# Side-chain swaps at the interface between a minibinder and a haloarchaeal TadA

## The target and its acidic patch

The target was the tRNA(Arg) A34 adenosine deaminase TadA from Halobacteria, an enzyme that converts adenosine to inosine at the wobble position of a tRNA anticodon. The sequence used may be one domain of the protein.

Target sequence: MASDESYVRRTIGLAESAVESGNTPFGSLLVVEDEIVRTAENTTLTDDDIAAHPEFKLASWAATELEPRERAACTMYTSTEPCPMCASAIVYAGLDRVVYSVSVDSLADVRSDDVIEIPCAEVVDRSDSETTVEGPVLEDEGLAVHEAYF

The binder was a 79-residue minibinder, which met the target mainly through its third and fourth helices.

Starting binder sequence: SIYDLIDLIDSKGPDAEESDLLALLRYVRDHGDEADPGLMRVKIRAVREAKSDDERAYAVRSLARSATHVVPEIEAAAQ

Modelled complex:
Amino acid sequence: MASDESYVRRTIGLAESAVESGNTPFGSLLVVEDEIVRTAENTTLTDDDIAAHPEFKLASWAATELEPRERAACTMYTSTEPCPMCASAIVYAGLDRVVYSVSVDSLADVRSDDVIEIPCAEVVDRSDSETTVEGPVLEDEGLAVHEAYF
Amino acid sequence: SIYDLIDLIDSKGPDAEESDLLALLRYVRDHGDEADPGLMRVKIRAVREAKSDDERAYAVRSLARSATHVVPEIEAAAQ
């Protein structure tokens, strides 16, 4: 069985792939019943779309492709703590868990511009959602990708 | 064709057999570039673990819907 760390490490690889594709270093994936059911990379630059965050695309995908009980058992692993836009989408999709590598605080130390310094948990806690937020996980590994990019 | 498999599975509802569902998964794996094996395995497990005929019929339809995003692209390529 894969562990939270192994899934998080996979999202760090997706973040690297996003950079290789001409985007910013963000990657995410969804797990249901020990299966990776979908992966995503940031495509905001190549799609010319501010909403094309991997977390947002996956939450939207889950809302259309997973049944309610599957979404309620779904964990999102992500290379960086979801911004408020993505955190809201995760809540609306009804996902079970979010596990992130790089905290928004650590990201802000690397790039102070374009960072909304609101923790994902703060957004989630202002809802009735049962979604849990866990992190940081493998933060040094995740942060290295941002440090190389920025 | 994969449409025939999907129609067969949907028509069987709670009577769909494991062999029918595995044939669909193998077809998508062999012919679809965008197949989601993990998603298909989750949907197939839901069918296997269903505790009533109604639950199984719902799970089979969910599996079929999840597979259809690949089928149109496969059929278009075969023309």

The site combined a strand running from V32 to T39 with a helical region around W61 to E70. It was rich in acid, with E33, E35, E65, E67 and E70 all exposed to the binder, while V37 and W61 offered a hydrophobic patch and R38 a positive charge. In the starting model, binder residues R41, K43 and R45 on helix 3 faced the acids, L39 covered the hydrophobic patch, and Y58, S62 and R65 on helix 4 gathered around E67.

Structures and binding effects alike were computed, the latter by scoring modelled interfaces, and nothing was measured. Each mutant was built from the parent sequence, meaning the best design up to that point, and replaced it only if predicted to bind better.

## The basic face of helix 3

The first mutant paired R to E at position 41 with K to N at position 43. In the starting binder, R41 lay against target E35 and formed a salt bridge with it. K43 did the same with target E70, and its side chain also hydrogen-bonded to the backbone of E65. In short, the pair was likely to bind worse, and the starting binder remained the parent sequence. The model gave no dependable placement for either new side chain. A plausible reason is charge: E41 would set a negative group near E35, and N43 had no positive charge to offer E70.

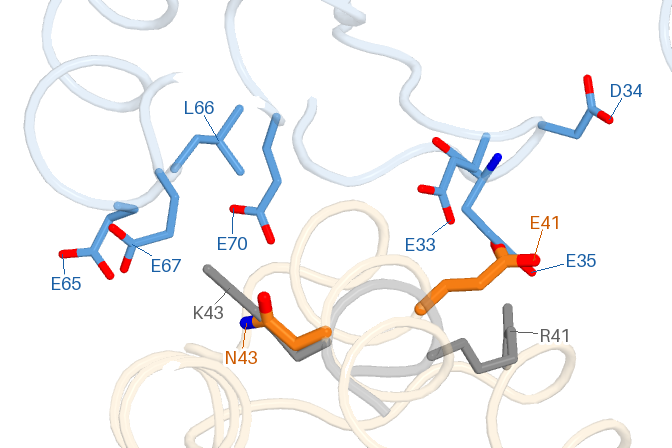
Close-up of R to E at position 41 and K to N at position 43, laid onto the earlier design's pose, with the old side chains in gray, the new ones in orange and target residues including E35, E65 and E70 in blue. Each close-up shows one of several predicted models, with close polar atoms joined by dashes; some don't hold up in repeat predictions, and the text doesn't count them.

## The start of helix 3 and the E67 contact

The next mutant combined D to T at position 33 with L to M at position 39. D33, in the loop before helix 3, had no steady contact with the target, whereas L39 packed against target V37 and W61. Relative to the parent sequence, the double mutant probably bound far better, and it became the new parent. T33 still made no steady contact, and M39 covered the same two residues as L39. The changes lay nearby: binder E34 now bridged target R10 and A35 packed on I36 and V37, while D36 lost its salt bridge with R38 and R45 lost two of its polar contacts. Removing the negative charge at position 33 may have favored this rearrangement, but the pair did not isolate either swap.

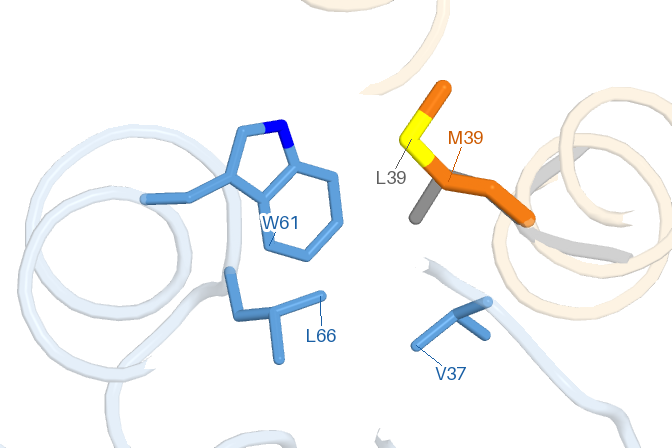
Close-up of L to M at position 39, with target residues V37, W61 and L66.

Both swaps in the following mutant were on helix 4: Y to K at position 58 and E to D at position 73. Y58 packed on target E67 and hydrogen-bonded to it, and E73 formed a salt bridge with target R38. The mutant was expected to bind the target less avidly than the parent sequence, which was kept. Neither K58 nor D73 held a steady contact. Aspartate is shorter than glutamate, which may explain the lost bridge to R38, and lysine's positive charge was evidently not enough to hold E67 in the model.

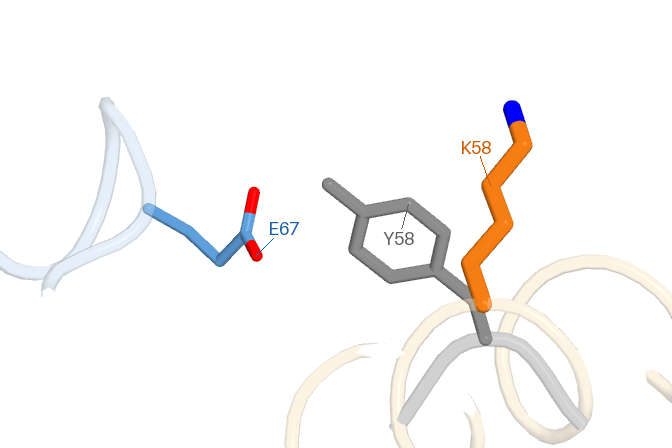
Close-up of Y to K at position 58, with target residue E67.

Position 58 was then changed from Y to H, together with M to L at position 39, which restored the original leucine. M39 had been packing on V37 and W61, and Y58 on E67, with a hydrogen bond. Scored against the parent sequence, the mutant was judged the better predicted binder and was carried forward. L39 and H58 made the same listed contacts as the residues they replaced, so the contacts do not explain the gain. They do show that histidine, a smaller polar aromatic residue, could replace tyrosine beside E67.

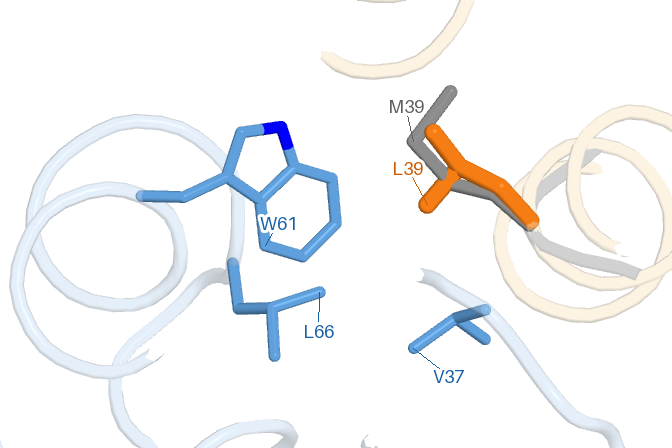
Close-up of M to L at position 39, with target residues V37, W61 and L66.

## Helix 3 against the strand

The next mutant carried G to I at position 38 and E to R at position 73. G38 only grazed target E35, I36 and V37, while E73 again bridged R38. The modelled complex suggested that the two swaps greatly loosened binding, and the parent sequence stood. No trustworthy position emerged for either new side chain. Isoleucine probably brought too much bulk to a close approach, and R73 would have placed like charge near R38; the two effects cannot be separated.

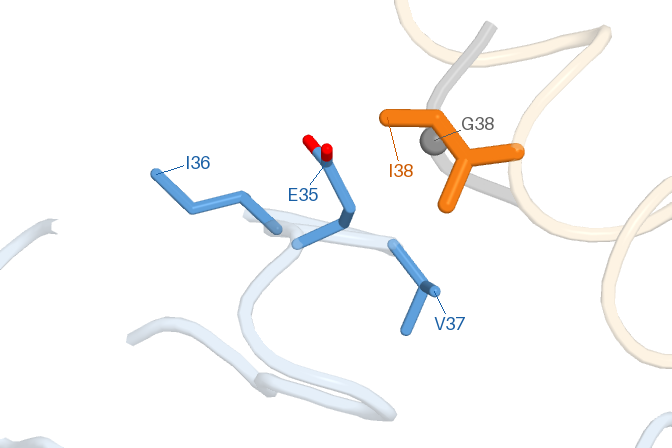
Close-up of G to I at position 38, with target residues E35, I36 and V37.

Another helix 3 mutant joined E to K at position 34 with L to Q at position 39. E34 held its salt bridge with target R10, and L39 its packing on V37 and W61. The pair was scored, and the verdict was a large predicted loss, so it was not carried forward. The model could not settle where K34 or Q39 would lie. Both swaps ran against the local chemistry, one by setting a positive charge near R10 and the other by offering a polar group to a hydrophobic patch.

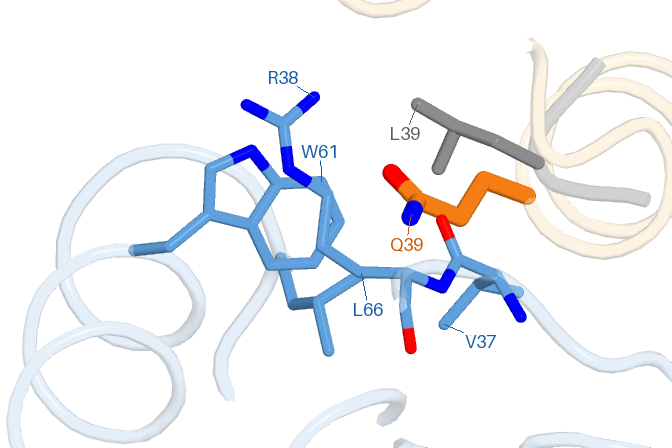
Close-up of L to Q at position 39, laid onto the earlier design's pose, with target residues V37, R38, W61 and L66.

A to M at position 35 and R to Y at position 45 came next. A35 packed on target I36, V37 and R38, and R45 both packed on E33 and bridged it. The short version for this pair was much worse predicted binding, and the parent sequence was retained. Neither M35 nor Y45 could be placed with confidence. Methionine is much larger than alanine, and tyrosine lacks the positive charge that had paired with E33, so either swap could have contributed.

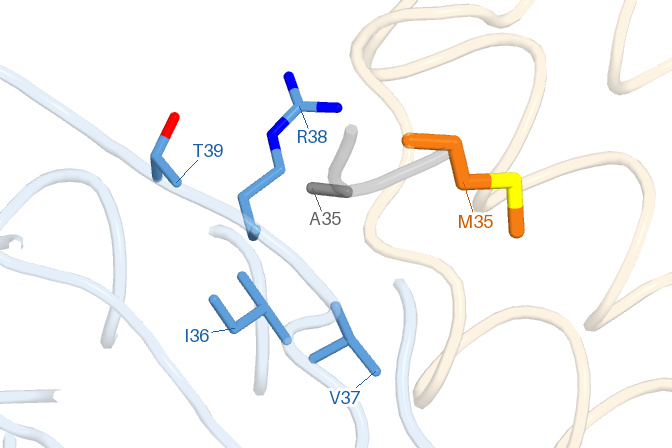
Close-up of A to M at position 35, laid onto the earlier design's pose, with target residues I36, V37, R38 and T39.

## The loop before helix 3 and the face of helix 4

One mutant returned position 33 from T to D and changed position 58 from H to R. T33 had no steady contact with the target, and H58 packed on and hydrogen-bonded to E67. Relative to the parent sequence, the double mutant probably bound far worse, and it was dropped. D33 touched nothing steadily, and R58 lost hold of E67, although binder R65 now bridged that residue. At the start of helix 3, D36 regained its bridge with R38, while E34 lost R10 and A35 lost I36 and V37. This was largely the arrangement seen before D33 was first replaced, which suggests that position 33 acted indirectly, through its neighbors.

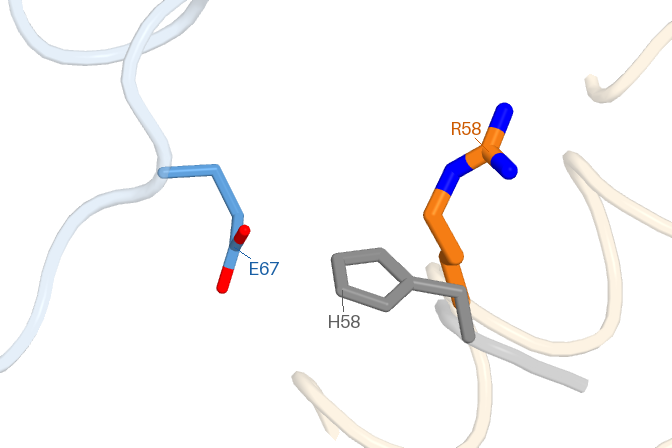
Close-up of H to R at position 58, with target residue E67.

The tyrosine at position 58 was also tried again, as H to Y, alongside A to G at position 67. H58 had its contacts with E67, while A67 had no steady contact with the target. The mutant was expected to bind far less avidly than the parent sequence, which remained in place. The modelled interface was too uncertain to read new contacts from. Glycine is more flexible than alanine and may have weakened helix 4, but the return of tyrosine could also have contributed.

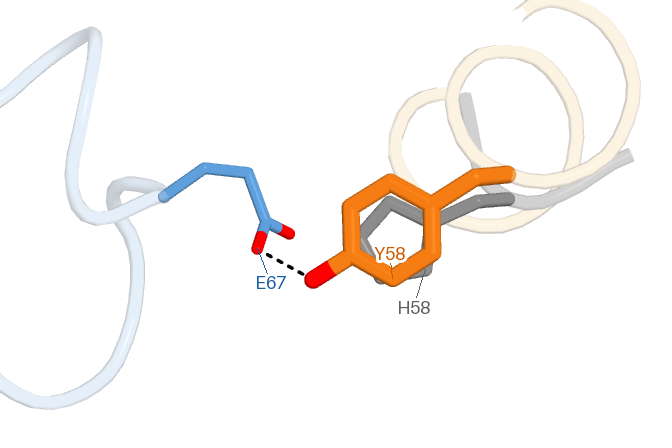
Close-up of H to Y at position 58, with target residue E67.

Next came K to T at position 43 and H to R at position 69. K43 bridged and packed on target E70 and hydrogen-bonded to the backbone of E65, while H69 packed on E65 and hydrogen-bonded to it. Scored against the parent sequence, the mutant was judged much the worse predicted binder and was set aside. Neither replacement had a reliable pose. Threonine is short and uncharged, so it could not replace the salt bridge to E70; the effect of R69 remained unresolved.

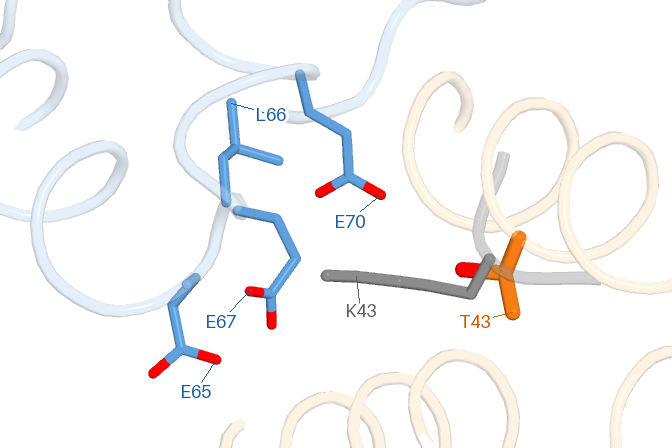
Close-up of K to T at position 43, laid onto the earlier design's pose, with target residues E65, L66, E67 and E70.

## The two helices together

The following mutant had A to P at position 35 and S to N at position 62. A35 packed on I36, V37 and R38, and S62 packed on E67 with a hydrogen bond. The modelled complex suggested that the pair loosened binding, and the parent sequence was kept. P35 packed on I36, R38 and T39 but no longer on V37, and N62 stayed against E67 without the hydrogen bond. The larger asparagine may have fitted less well beside E67, though proline may equally have disturbed the helix.

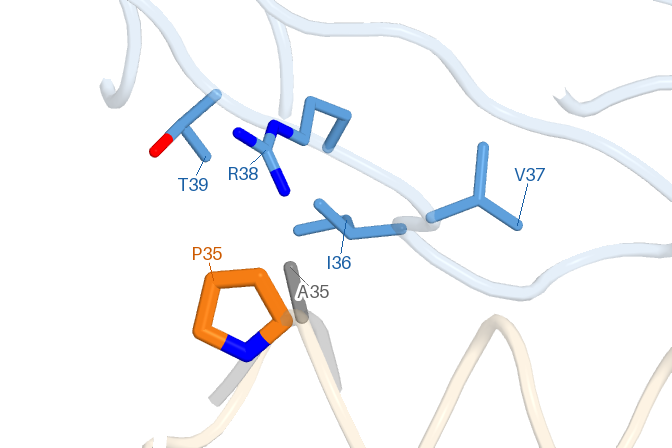
Close-up of A to P at position 35, with target residues I36, V37, R38 and T39.

Methionine was tried again at position 35, replacing A, this time with L to A at position 39. The residues replaced were the two that packed along the strand, A35 on I36, V37 and R38, and L39 on V37 and W61. The pair was scored, and the verdict was another large predicted loss; the parent sequence was unchanged. No contacts could be assigned to M35 or A39 with confidence. Alanine was probably too small to cover the patch that L39 had filled, while M35 again added bulk.

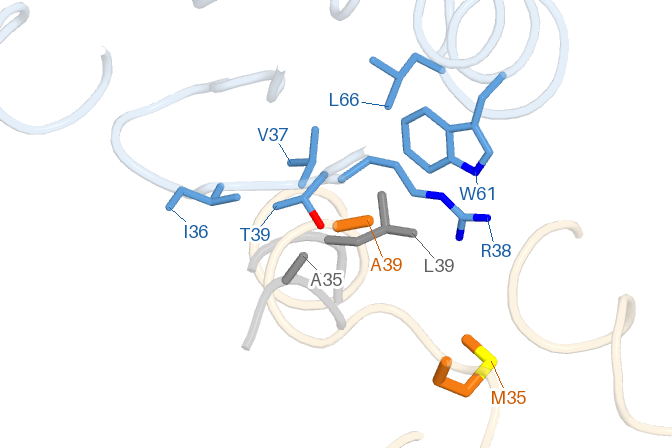
Close-up of A to M at position 35 and L to A at position 39, with target residues including V37, R38 and W61.

R to Y at position 41 was combined with S to Q at position 66. R41 packed on target E35 and bridged it, and S66 only brushed E65. In brief, much worse binding was likely, and the mutant was not adopted. Y41 still packed on E35 but had no charge with which to form the salt bridge, and Q66 made no steady contact. Losing that bridge may have contributed, although the pair leaves its share uncertain.

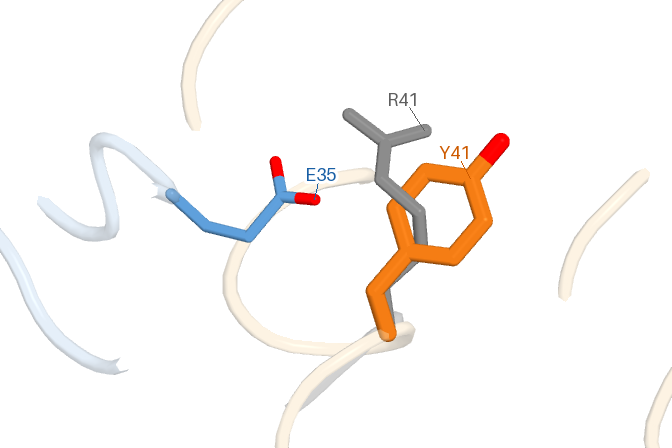
Close-up of R to Y at position 41, with target residue E35.

Two basic swaps followed, R to K at position 45 and H to K at position 69. R45 packed on and bridged target E33, and H69 packed on and hydrogen-bonded to E65. Relative to the parent sequence, the double mutant probably bound far worse, and it was rejected. K45 kept the bridge to E33 but not the packing, and K69 gained a salt bridge with E65. Elsewhere, R65 bridged E67, V42 lost its packing on E33 and E70, and E73 lost its bridge to R38. Positive charge alone therefore seemed insufficient at these positions.

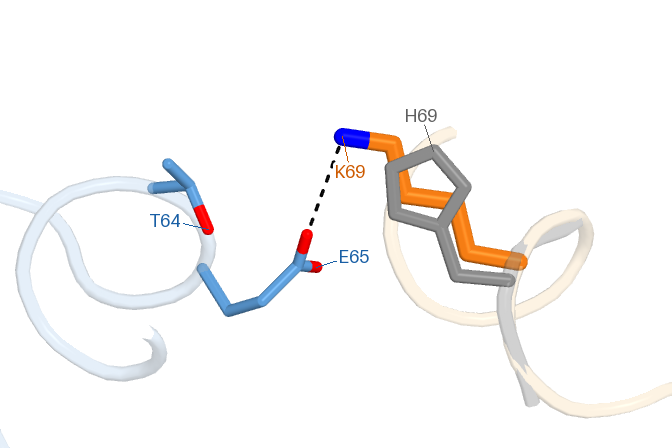
Close-up of H to K at position 69, with target residues T64 and E65.

## Away from the contact surface, and the edge of the site

Y to W at position 27, on helix 2, was paired with P to A at position 37, on helix 3. Neither original residue made steady contact with the target. The mutant was expected to bind more avidly than the parent sequence, and it became the new parent. W27 and A37 made no steady contact either, so the contacts do not explain the improvement. An effect on the binder's own fold is possible, but was not shown.

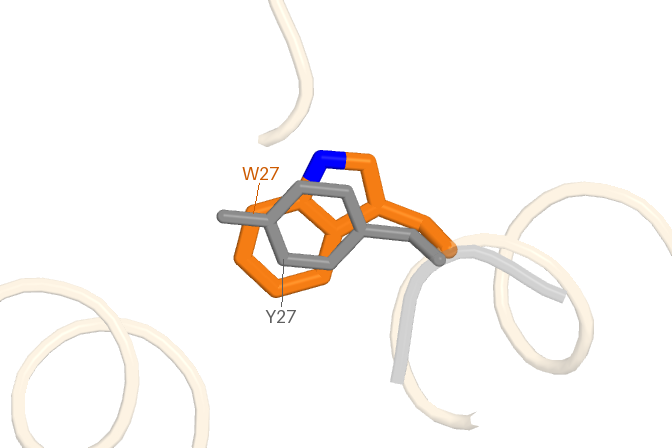
Close-up of Y to W at position 27, where no target residue is close enough to be drawn.

The next mutant carried R to Q at position 41 and E to D at position 55. R41 packed on and bridged target E35, and E55 bridged target R69. Scored against the parent sequence, the mutant was judged about equivalent in predicted binding, so the parent was retained. Q41 still packed on E35 without the salt bridge, and D55, one carbon shorter, no longer held R69. Neither bridge appeared critical here, unless the two swaps offset each other.

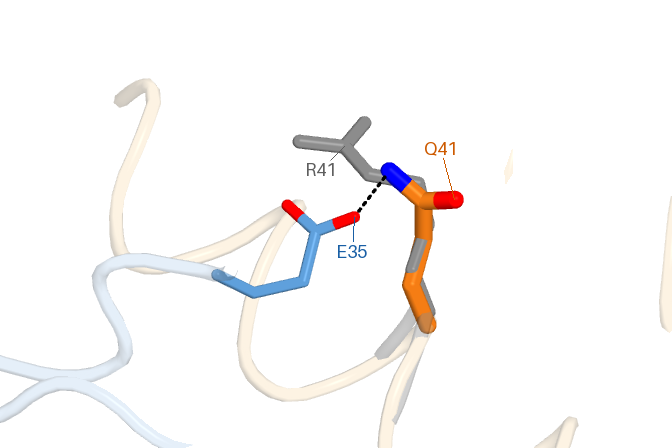
Close-up of R to Q at position 41, with target residue E35.

## The resulting binder

The best design was therefore the parent sequence carrying W27 and A37. It differed from the starting binder by D to T at position 33, Y to H at position 58, Y to W at position 27 and P to A at position 37, and was predicted to bind far better.

Final binder sequence: SIYDLIDLIDSKGPDAEESDLLALLRWVRDHGTEADAGLMRVKIRAVREAKSDDERAHAVRSLARSATHVVPEIEAAAQ

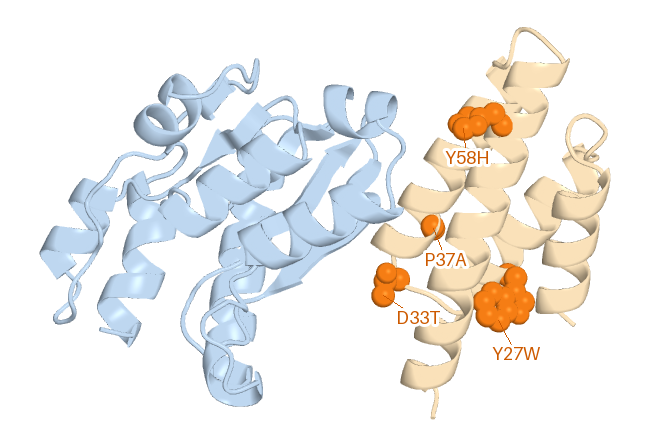
The whole final complex, with the target in pale blue, the binder in pale orange and the side chains that differ from the starting binder as orange spheres.

## What this site wants from a binder

The predictions favored a compact helix 3 against the target strand. Position 39 suited a medium-sized hydrophobic residue over V37 and W61: leucine and methionine both served, while glutamine and alanine appeared only in losing pairs. Alanine at 35 and glycine at 38 were best left small, since every larger replacement came with a predicted loss.

Around the acids, the predictions favored lysine at 43 for E70 and arginine at 45 for E33, where lysine kept the charge but lost the packing. Position 41 was more forgiving: glutamine was tolerated in a neutral pair, whereas glutamate and tyrosine fell in losing ones. On helix 4, histidine was the best-supported choice at 58 and 69, and lysine or arginine there was not favored despite the nearby acids. Serine at 62 also seemed worth keeping for E67.

Near R10 and R38, acidic residues at 34 and 73 were favored, and positive charge was best avoided. Threonine at 33 appeared helpful without touching the target. Most swaps were tested in pairs, so these remain preferences of the model, not isolated effects.